# Fitting a nanobody to a DUF4351 protein

An arginine, offering both a positive charge and hydrogen-bond donors, stands beside a nonpolar patch on a helix of our target, a DUF4351 domain-containing protein from Alcaligenaceae.

Target: MSYVTSVERVRLKREREEGKVEGRAEGKAEGKTEGFAALLSTLIARKFGVLPDWAKVRLVAADDVTLNRWAEQILDAQCIEDVFK

Starting nanobody: QVQLVESGGGLVQAGDSLRVSCAGSGFISSAYLLGWFRQAPGKEREFVASISWKGLTVYADSVRGRFTISRDNAESMMYLQMNSLKPEDTAVYYCAAELSYDPDSDNPFGFEYWGQGTQVTVSS

Co-folded model of the target and the binder:
Amino acid sequence: MSYVTSVERVRLKREREEGKVEGRAEGKAEGKTEGFAALLSTLIARKFGVLPDWAKVRLVAADDVTLNRWAEQILDAQCIEDVFK
Amino acid sequence: QVQLVESGGGLVQAGDSLRVSCAGSGFISSAYLLGWFRQAPGKEREFVASISWKGLTVYADSVRGRFTISRDNAESMMYLQMNSLKPEDTAVYYCAAELSYDPDSDNPFGFEYWGQGTQVTVSS
């Protein structure tokens, strides 16, 4: 009884995740960009500390080309503002 | 030229909800970033919320969970739904837009266009 309920809950969760995957066929490239932005946010915060709101807004809005540019700039940045120039 | 016009401000009681709106002459649908800021008397203008061209949102910690930013590209409108209002939320609320990101611009991090503001007053 509890085993049947547990199996049913896992199946329903998987069906929701599968539906999200099907609905995101167009958004697969956008998902990679979101992951890249999240990684870059972590790296910037490790180097410079807690991100101010303006930096969070920039990272969430950026495309892949811009994120790559910022990733390269982290290496030479002296302050957080240098990353986003 | 981009013109942003806020509406929907008013006087409400603590705990109430209120929705403010921003009309943008068709530019709302194509803006790189849209946002809400607020300024209480004697204080600096502070960030409230933003929504990107992809529809991804950022909220200030003070409003997270209570406020929701949204956009309606067909109507060229942006909204801020404000729930569980507190007296601390009393301010003039401004909508703002950055139409395109230019990494070579003198102002790479700033919203370029601002509305005139709408007053929201929350009494205790």

All structures and mutation effects here come from computation, not measurement. Numbering is sequential along each chain, without an antibody scheme, and residues belong to the binder unless marked as the target's.

Initially, the CDR1 and CDR2 loops and framework Phe47 cover the patch around target Val57, Val60 and Ala61, while CDR3 meets target Arg58. Each mutant is built from, and compared with, the best design so far. Its mutations are kept only where stated.

## Mutant 1

Would binding suffer with Leu33Ala and Asn107Trp?

Prediction: Yes, severely. No reliable pose emerges. Alanine probably covers less of target Val57 and Ala61 than Leu33 does, while tryptophan adds bulk where Asn107 only grazes target Arg58.

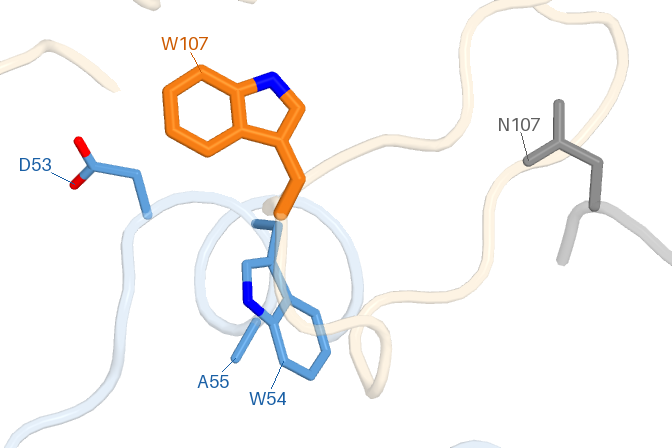
Asn107Trp overlaid on the earlier pose near target Asp53, Trp54 and Ala55, with the old side chain gray, the new orange and target residues blue. In every panel, a dashed line is a polar contact in that particular model; the text counts only contacts that most of the models share.

## Mutant 2

How do Tyr32Glu and Pro103Thr affect binding strength?

Prediction: It falls sharply. Tyr32 rests against target Ala61 and hydrogen-bonds to its backbone, a role glutamate may fill poorly. Replacing Pro103, near target Arg69, could loosen CDR3. The mutant's placement is uncertain.

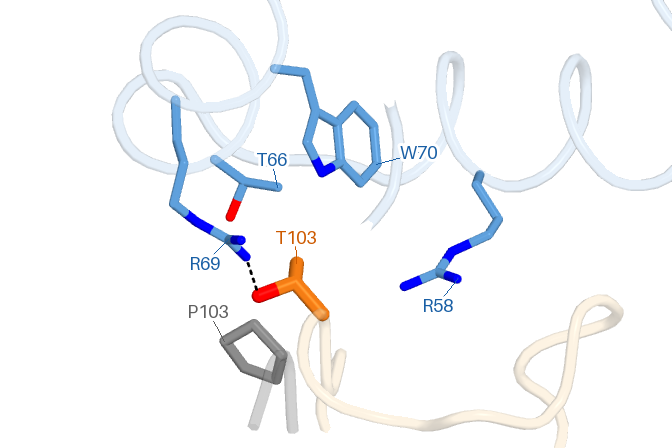
Pro103Thr with target Arg58, Thr66, Arg69 and Trp70.

## Mutant 3

True or false: Trp53Arg and Pro108Arg cost some binding?

Prediction: False; binding improves, and both mutations carry forward. Arg108 keeps proline's backbone hydrogen bond to target Arg58, lies against target Trp54 and forms a salt bridge with target Glu81. These gains plausibly outweigh the losses: position 53 no longer bonds to target Ala61, and Tyr101 leaves target Trp70.

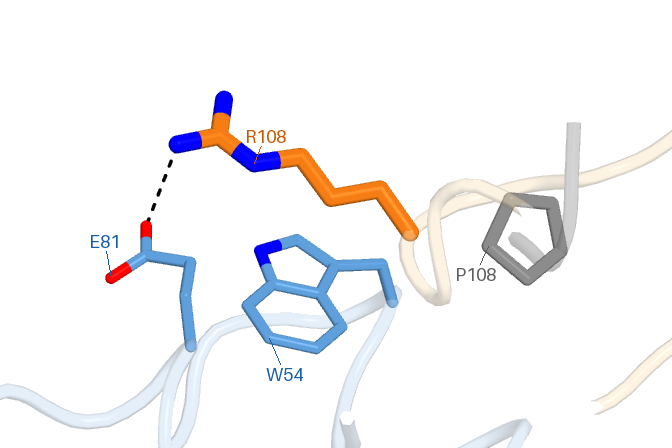
Pro108Arg with target Trp54 and Glu81, the old binder overlaid on the new pose.

## Mutant 4

Are Tyr32Arg, Glu98Leu, Tyr101Pro and Arg108Pro together beneficial, detrimental or neutral?

Prediction: Strongly detrimental. The binder shifts, losing the salt bridges from Glu98 to target Arg58 and from Arg108 to target Glu81. Pro101 only skims the surface, where tyrosine presses on target Arg58 and Thr66. Arg32 keeps the hydrogen bond to target Ala61 but not the packing.

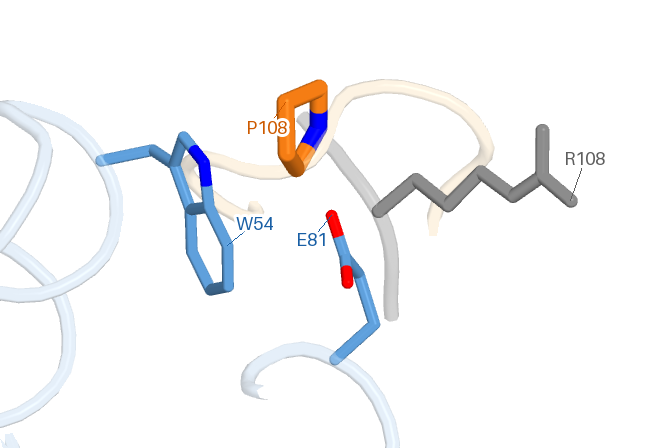
Arg108Pro with target Trp54 and Glu81.

## Mutant 5

Would Leu33His, Lys54Ser, Asp104Pro and Phe109Tyr harm binding?

Prediction: No, binding improves, and all four carry forward. Unlike aspartate, Pro104 makes a backbone hydrogen bond to target Arg58, perhaps because its ring steadies the loop. His33 still covers target Val57 and Ala61, Tyr109 still covers target Asp53, Trp54 and Val57, and Ser54 brushes target Glu34.

As the pose shifts, Arg53 bonds to the backbone of target Ala61, and Tyr101 settles on target Ala62 and Asp63. Glu98 loses its salt bridge, and Tyr32 and Ser52 their packing against target Ala61. No single mutation can be credited.

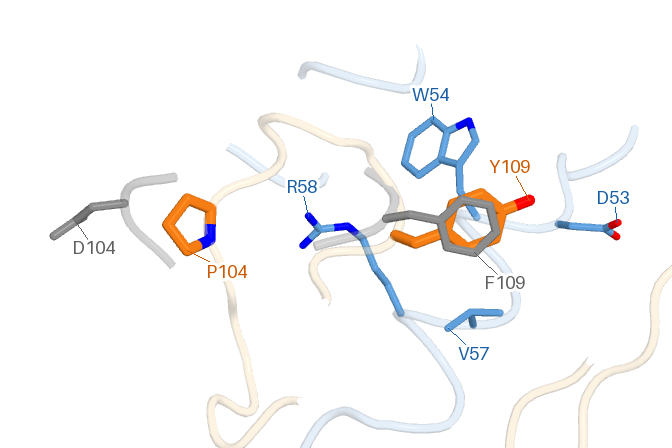
Phe109Tyr and Asp104Pro with target Asp53, Trp54, Val57 and Arg58.

## Mutant 6

What do Ser50Thr, Ser105Asn, Arg108Tyr and Tyr109Asp do to binding strength?

Prediction: It drops steeply. No dependable pose remains. Tyr109Asp is a likely contributor, trading a ring against target Trp54 and Val57 for a negative charge near target Asp53.

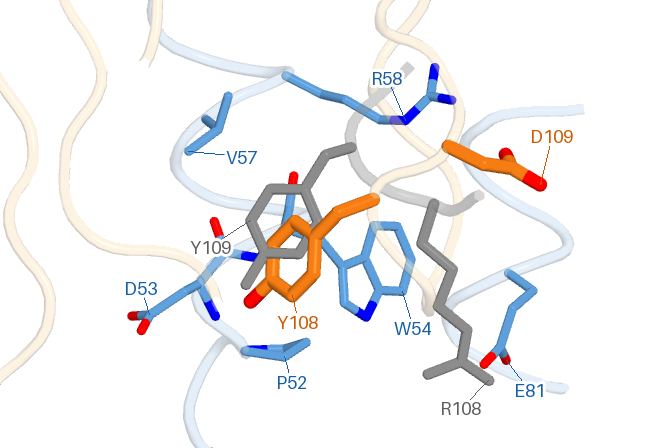
Tyr109Asp and Arg108Tyr overlaid on the earlier pose near target Asp53, Trp54, Val57 and Glu81.

## Mutant 7

True or false: Tyr109Lys and Gly110Lys weaken binding?

Prediction: True, greatly. The binder cannot be placed reliably. Lys109 lacks the flat ring that covers target Trp54 and Val57, and Lys110 may be repelled by target Arg58.

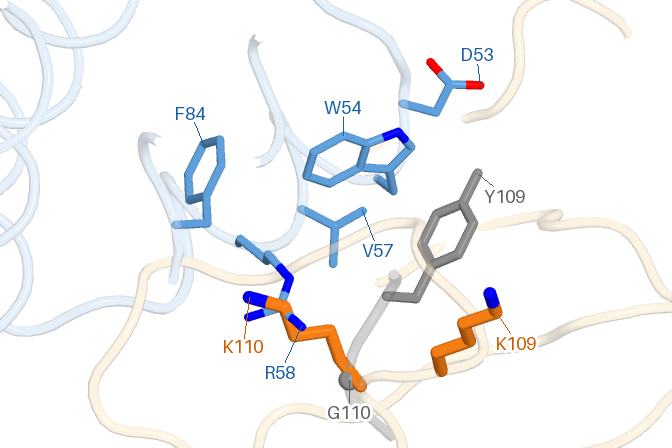
Tyr109Lys and Gly110Lys overlaid on the earlier pose near target Asp53, Trp54, Val57 and Arg58.

## Mutant 8

Which label fits His33Met, Ser50Val, Ser54Asn and Tyr109Asp: beneficial, detrimental or neutral?

Prediction: Highly detrimental. His33, Ser50 and Tyr109 all touch target Val57, and the mutant has no convincing pose. Charge at 109 again looks unsuitable, though it is not tested alone.

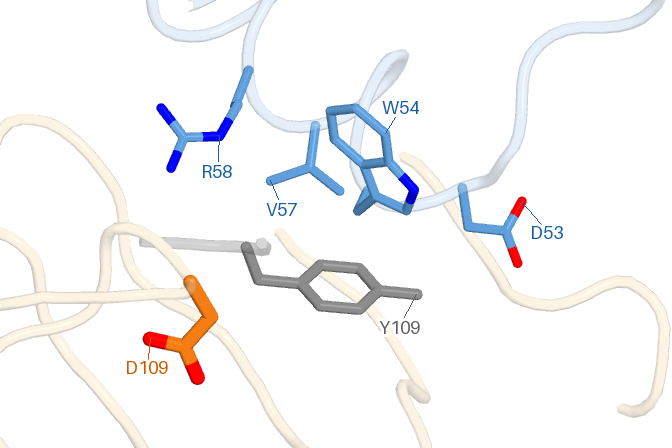
Tyr109Asp overlaid on the earlier pose near target Asp53, Trp54, Val57 and Arg58.

## Mutant 9

Would binding suffer with His33Leu, Ser105Thr, Arg108Pro and Tyr109Phe?

Prediction: Yes, badly. Leu33 and Phe109 preserve their positions' packing, but position 108 loses its backbone bond to target Arg58. In the shifted pose, Tyr32 replaces Arg53 at target Ala61, and Tyr101 slides from target Ala62 and Asp63 to target Thr66.

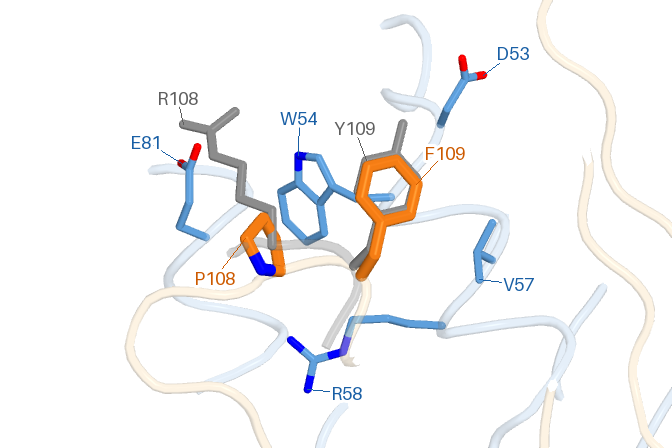
Tyr109Phe and Arg108Pro with target Asp53, Trp54, Val57 and Arg58.

## Mutant 10

How does binding strength respond to His33Leu, Tyr101Pro, Ser105Thr and Arg108Pro?

Prediction: It decreases greatly. The binder moves, Pro101 lacks tyrosine's contact with target Ala62, and positions 104 and 108 lose their backbone bonds to target Arg58. A new salt bridge from Asp102 to that arginine apparently cannot compensate.

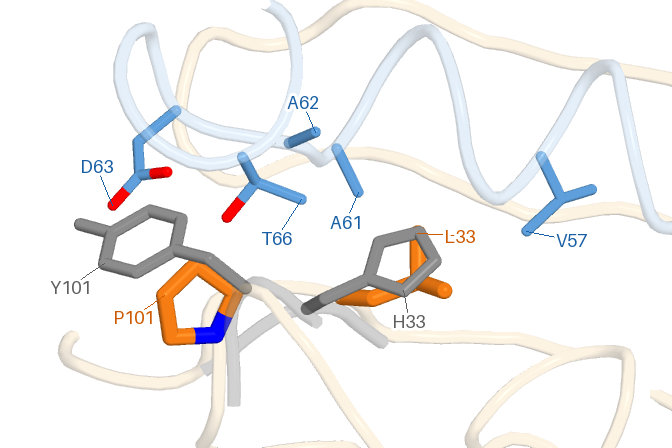
Tyr101Pro and His33Leu with target Val57, Ala61, Ala62 and Asp63.

## Mutant 11

True or false: Ser52Trp, Tyr101Leu, Asp102Val and Pro103Arg cost binding?

Prediction: True; much is lost. No trustworthy pose appears. Asp102 nestles against target Thr66 and Trp70 and pairs with target Arg69, a salt bridge valine cannot make. Arg103 may add repulsion near target Arg58.

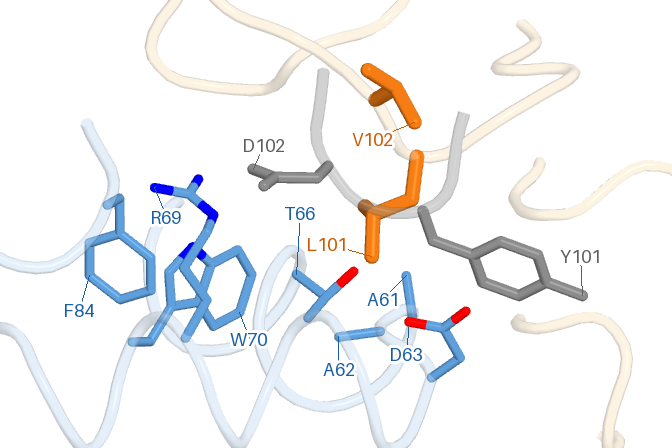
Tyr101Leu and Asp102Val overlaid on the earlier pose near target Asp63, Thr66, Arg69 and Trp70.

## Mutant 12

Beneficial, detrimental or neutral: Ser29Phe, His33Leu, Asn107Asp and Arg108Pro?

Prediction: Very detrimental. Contacts at the mutated positions are unchanged, so the cause may be indirect. As the pose shifts, Pro103 and Pro104 lose their bonds to target Arg58, and Phe111 leaves target Val57.

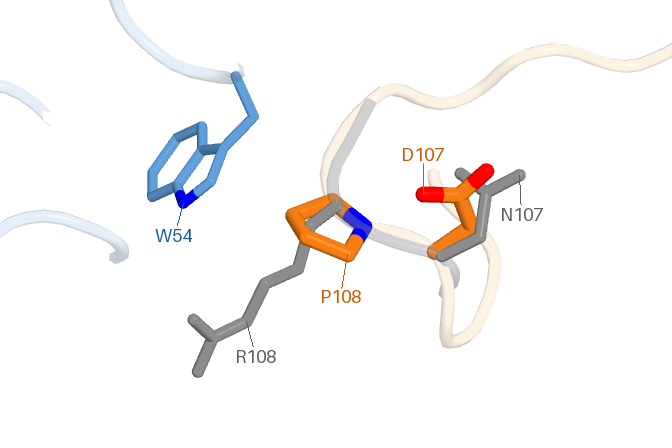
Arg108Pro and Asn107Asp with target Trp54, the old binder overlaid on the new pose.

## Mutant 13

Would Tyr101Trp and Pro103Thr hurt binding?

Prediction: Yes, severely. Tryptophan only grazes target Thr66, perhaps being too large for tyrosine's place on target Ala62 and Asp63. Thr103 lacks proline's backbone bond to target Arg58, and the repositioned binder loses Asp102's salt bridge to target Arg69.

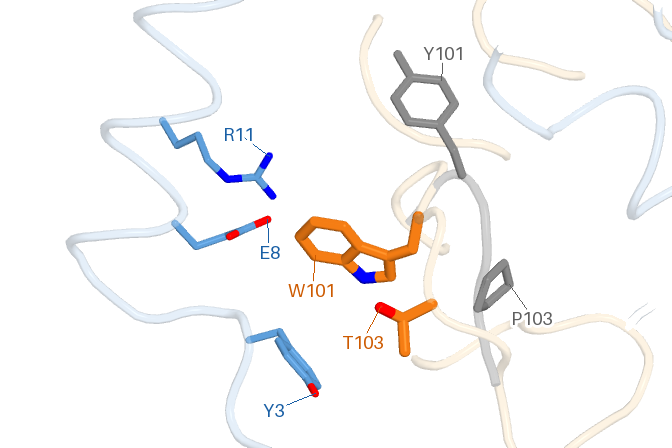
Tyr101Trp and Pro103Thr with target Tyr3, Glu8 and Arg11, the old binder overlaid on the new pose.

## Mutant 14

What is the impact of Ser54Arg, Val58Trp, Pro103Trp and Ser105Glu on binding strength?

Prediction: It plunges. The pose is unresolved. The binder's Val58 fits against target Lys56, Val57 and Val60, where tryptophan may be crowded, and replacing Pro103 may disturb its bond to target Arg58.

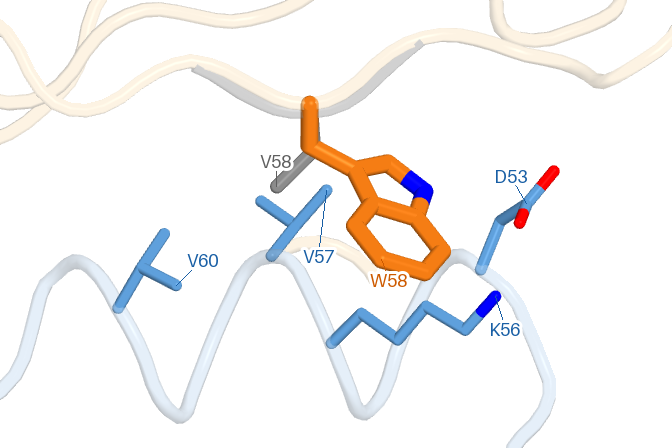
Val58Trp overlaid on the earlier pose near target Asp53, Lys56, Val57 and Val60.

## Mutant 15

True or false: His33Leu and Tyr101Pro sacrifice binding?

Prediction: True, a great deal. Leu33 keeps histidine's contacts, but Pro101 holds target Asp63 without target Ala62. The pose shifts and Arg53 releases target Ala61. Either mutation could be responsible.

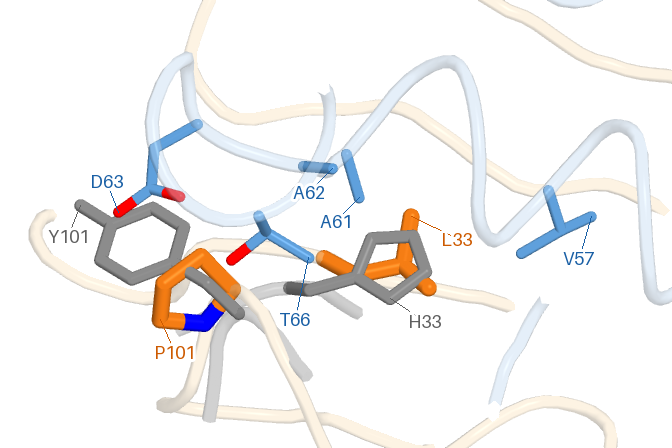
Tyr101Pro and His33Leu with target Val57, Ala61, Ala62 and Asp63.

## Mutant 16

Is Ser52Ile with Gly110Gln beneficial, detrimental or neutral?

Prediction: Strongly detrimental. Isoleucine presses on target Val60 and Ala61, which serine only brushes, while position 110 still grazes target Arg58. Added bulk may displace the binder: Ser50, Arg53 and Leu56 lose target Val57, Ala61 and Val60, respectively. New contacts, including a salt bridge from Asp61 to target Lys56, seem insufficient.

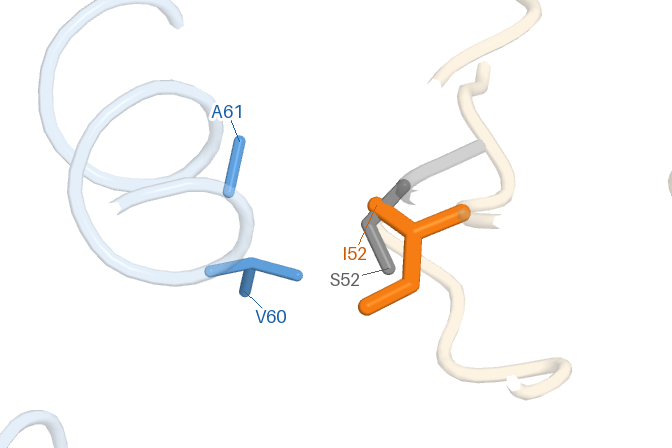
Ser52Ile with target Val60 and Ala61.

## What the target wants

The best design overall is mutant 5, carrying Leu33His, Trp53Arg, Lys54Ser, Asp104Pro, Pro108Arg and Phe109Tyr. Its interface is confidently modelled, and its predicted binding is far better than the starting nanobody's.

Final nanobody: QVQLVESGGGLVQAGDSLRVSCAGSGFISSAYHLGWFRQAPGKEREFVASISRSGLTVYADSVRGRFTISRDNAESMMYLQMNSLKPEDTAVYYCAAELSYDPPSDNRYGFEYWGQGTQVTVSS

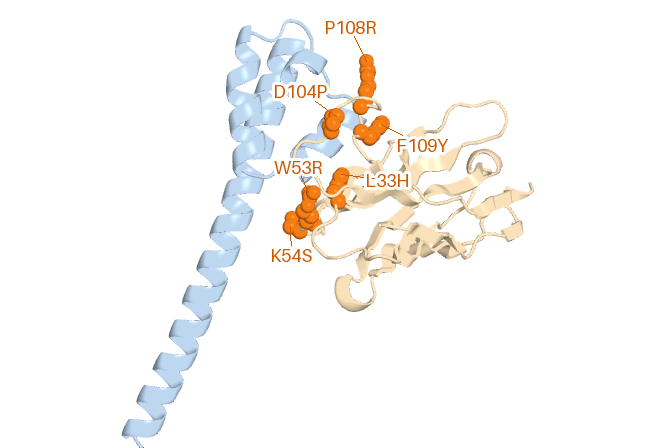
The final complex, with the target pale blue, the binder pale orange and side chains that differ from the start as orange spheres.

Because mutations come in groups, individual preferences are inferences. The predictions favor a CDR3 that offers backbone oxygens to target Arg58, here from Pro103, Pro104 and Arg108. Around it, they favor an aromatic ring at 109 against target Trp54 and Val57, tyrosine at 101 on target Ala62 and Asp63, and an acid at 102 facing target Arg69.

Along the helix, they favor His33, Phe47, Ser50 and Phe111 around target Val57, the aliphatic Leu56 and Val58 on target Val60, and Arg53 bonded to target Ala61. They argue against charge at 109, bulk at 52, 58 or 110, proline at 101 or 108, and replacing Pro103.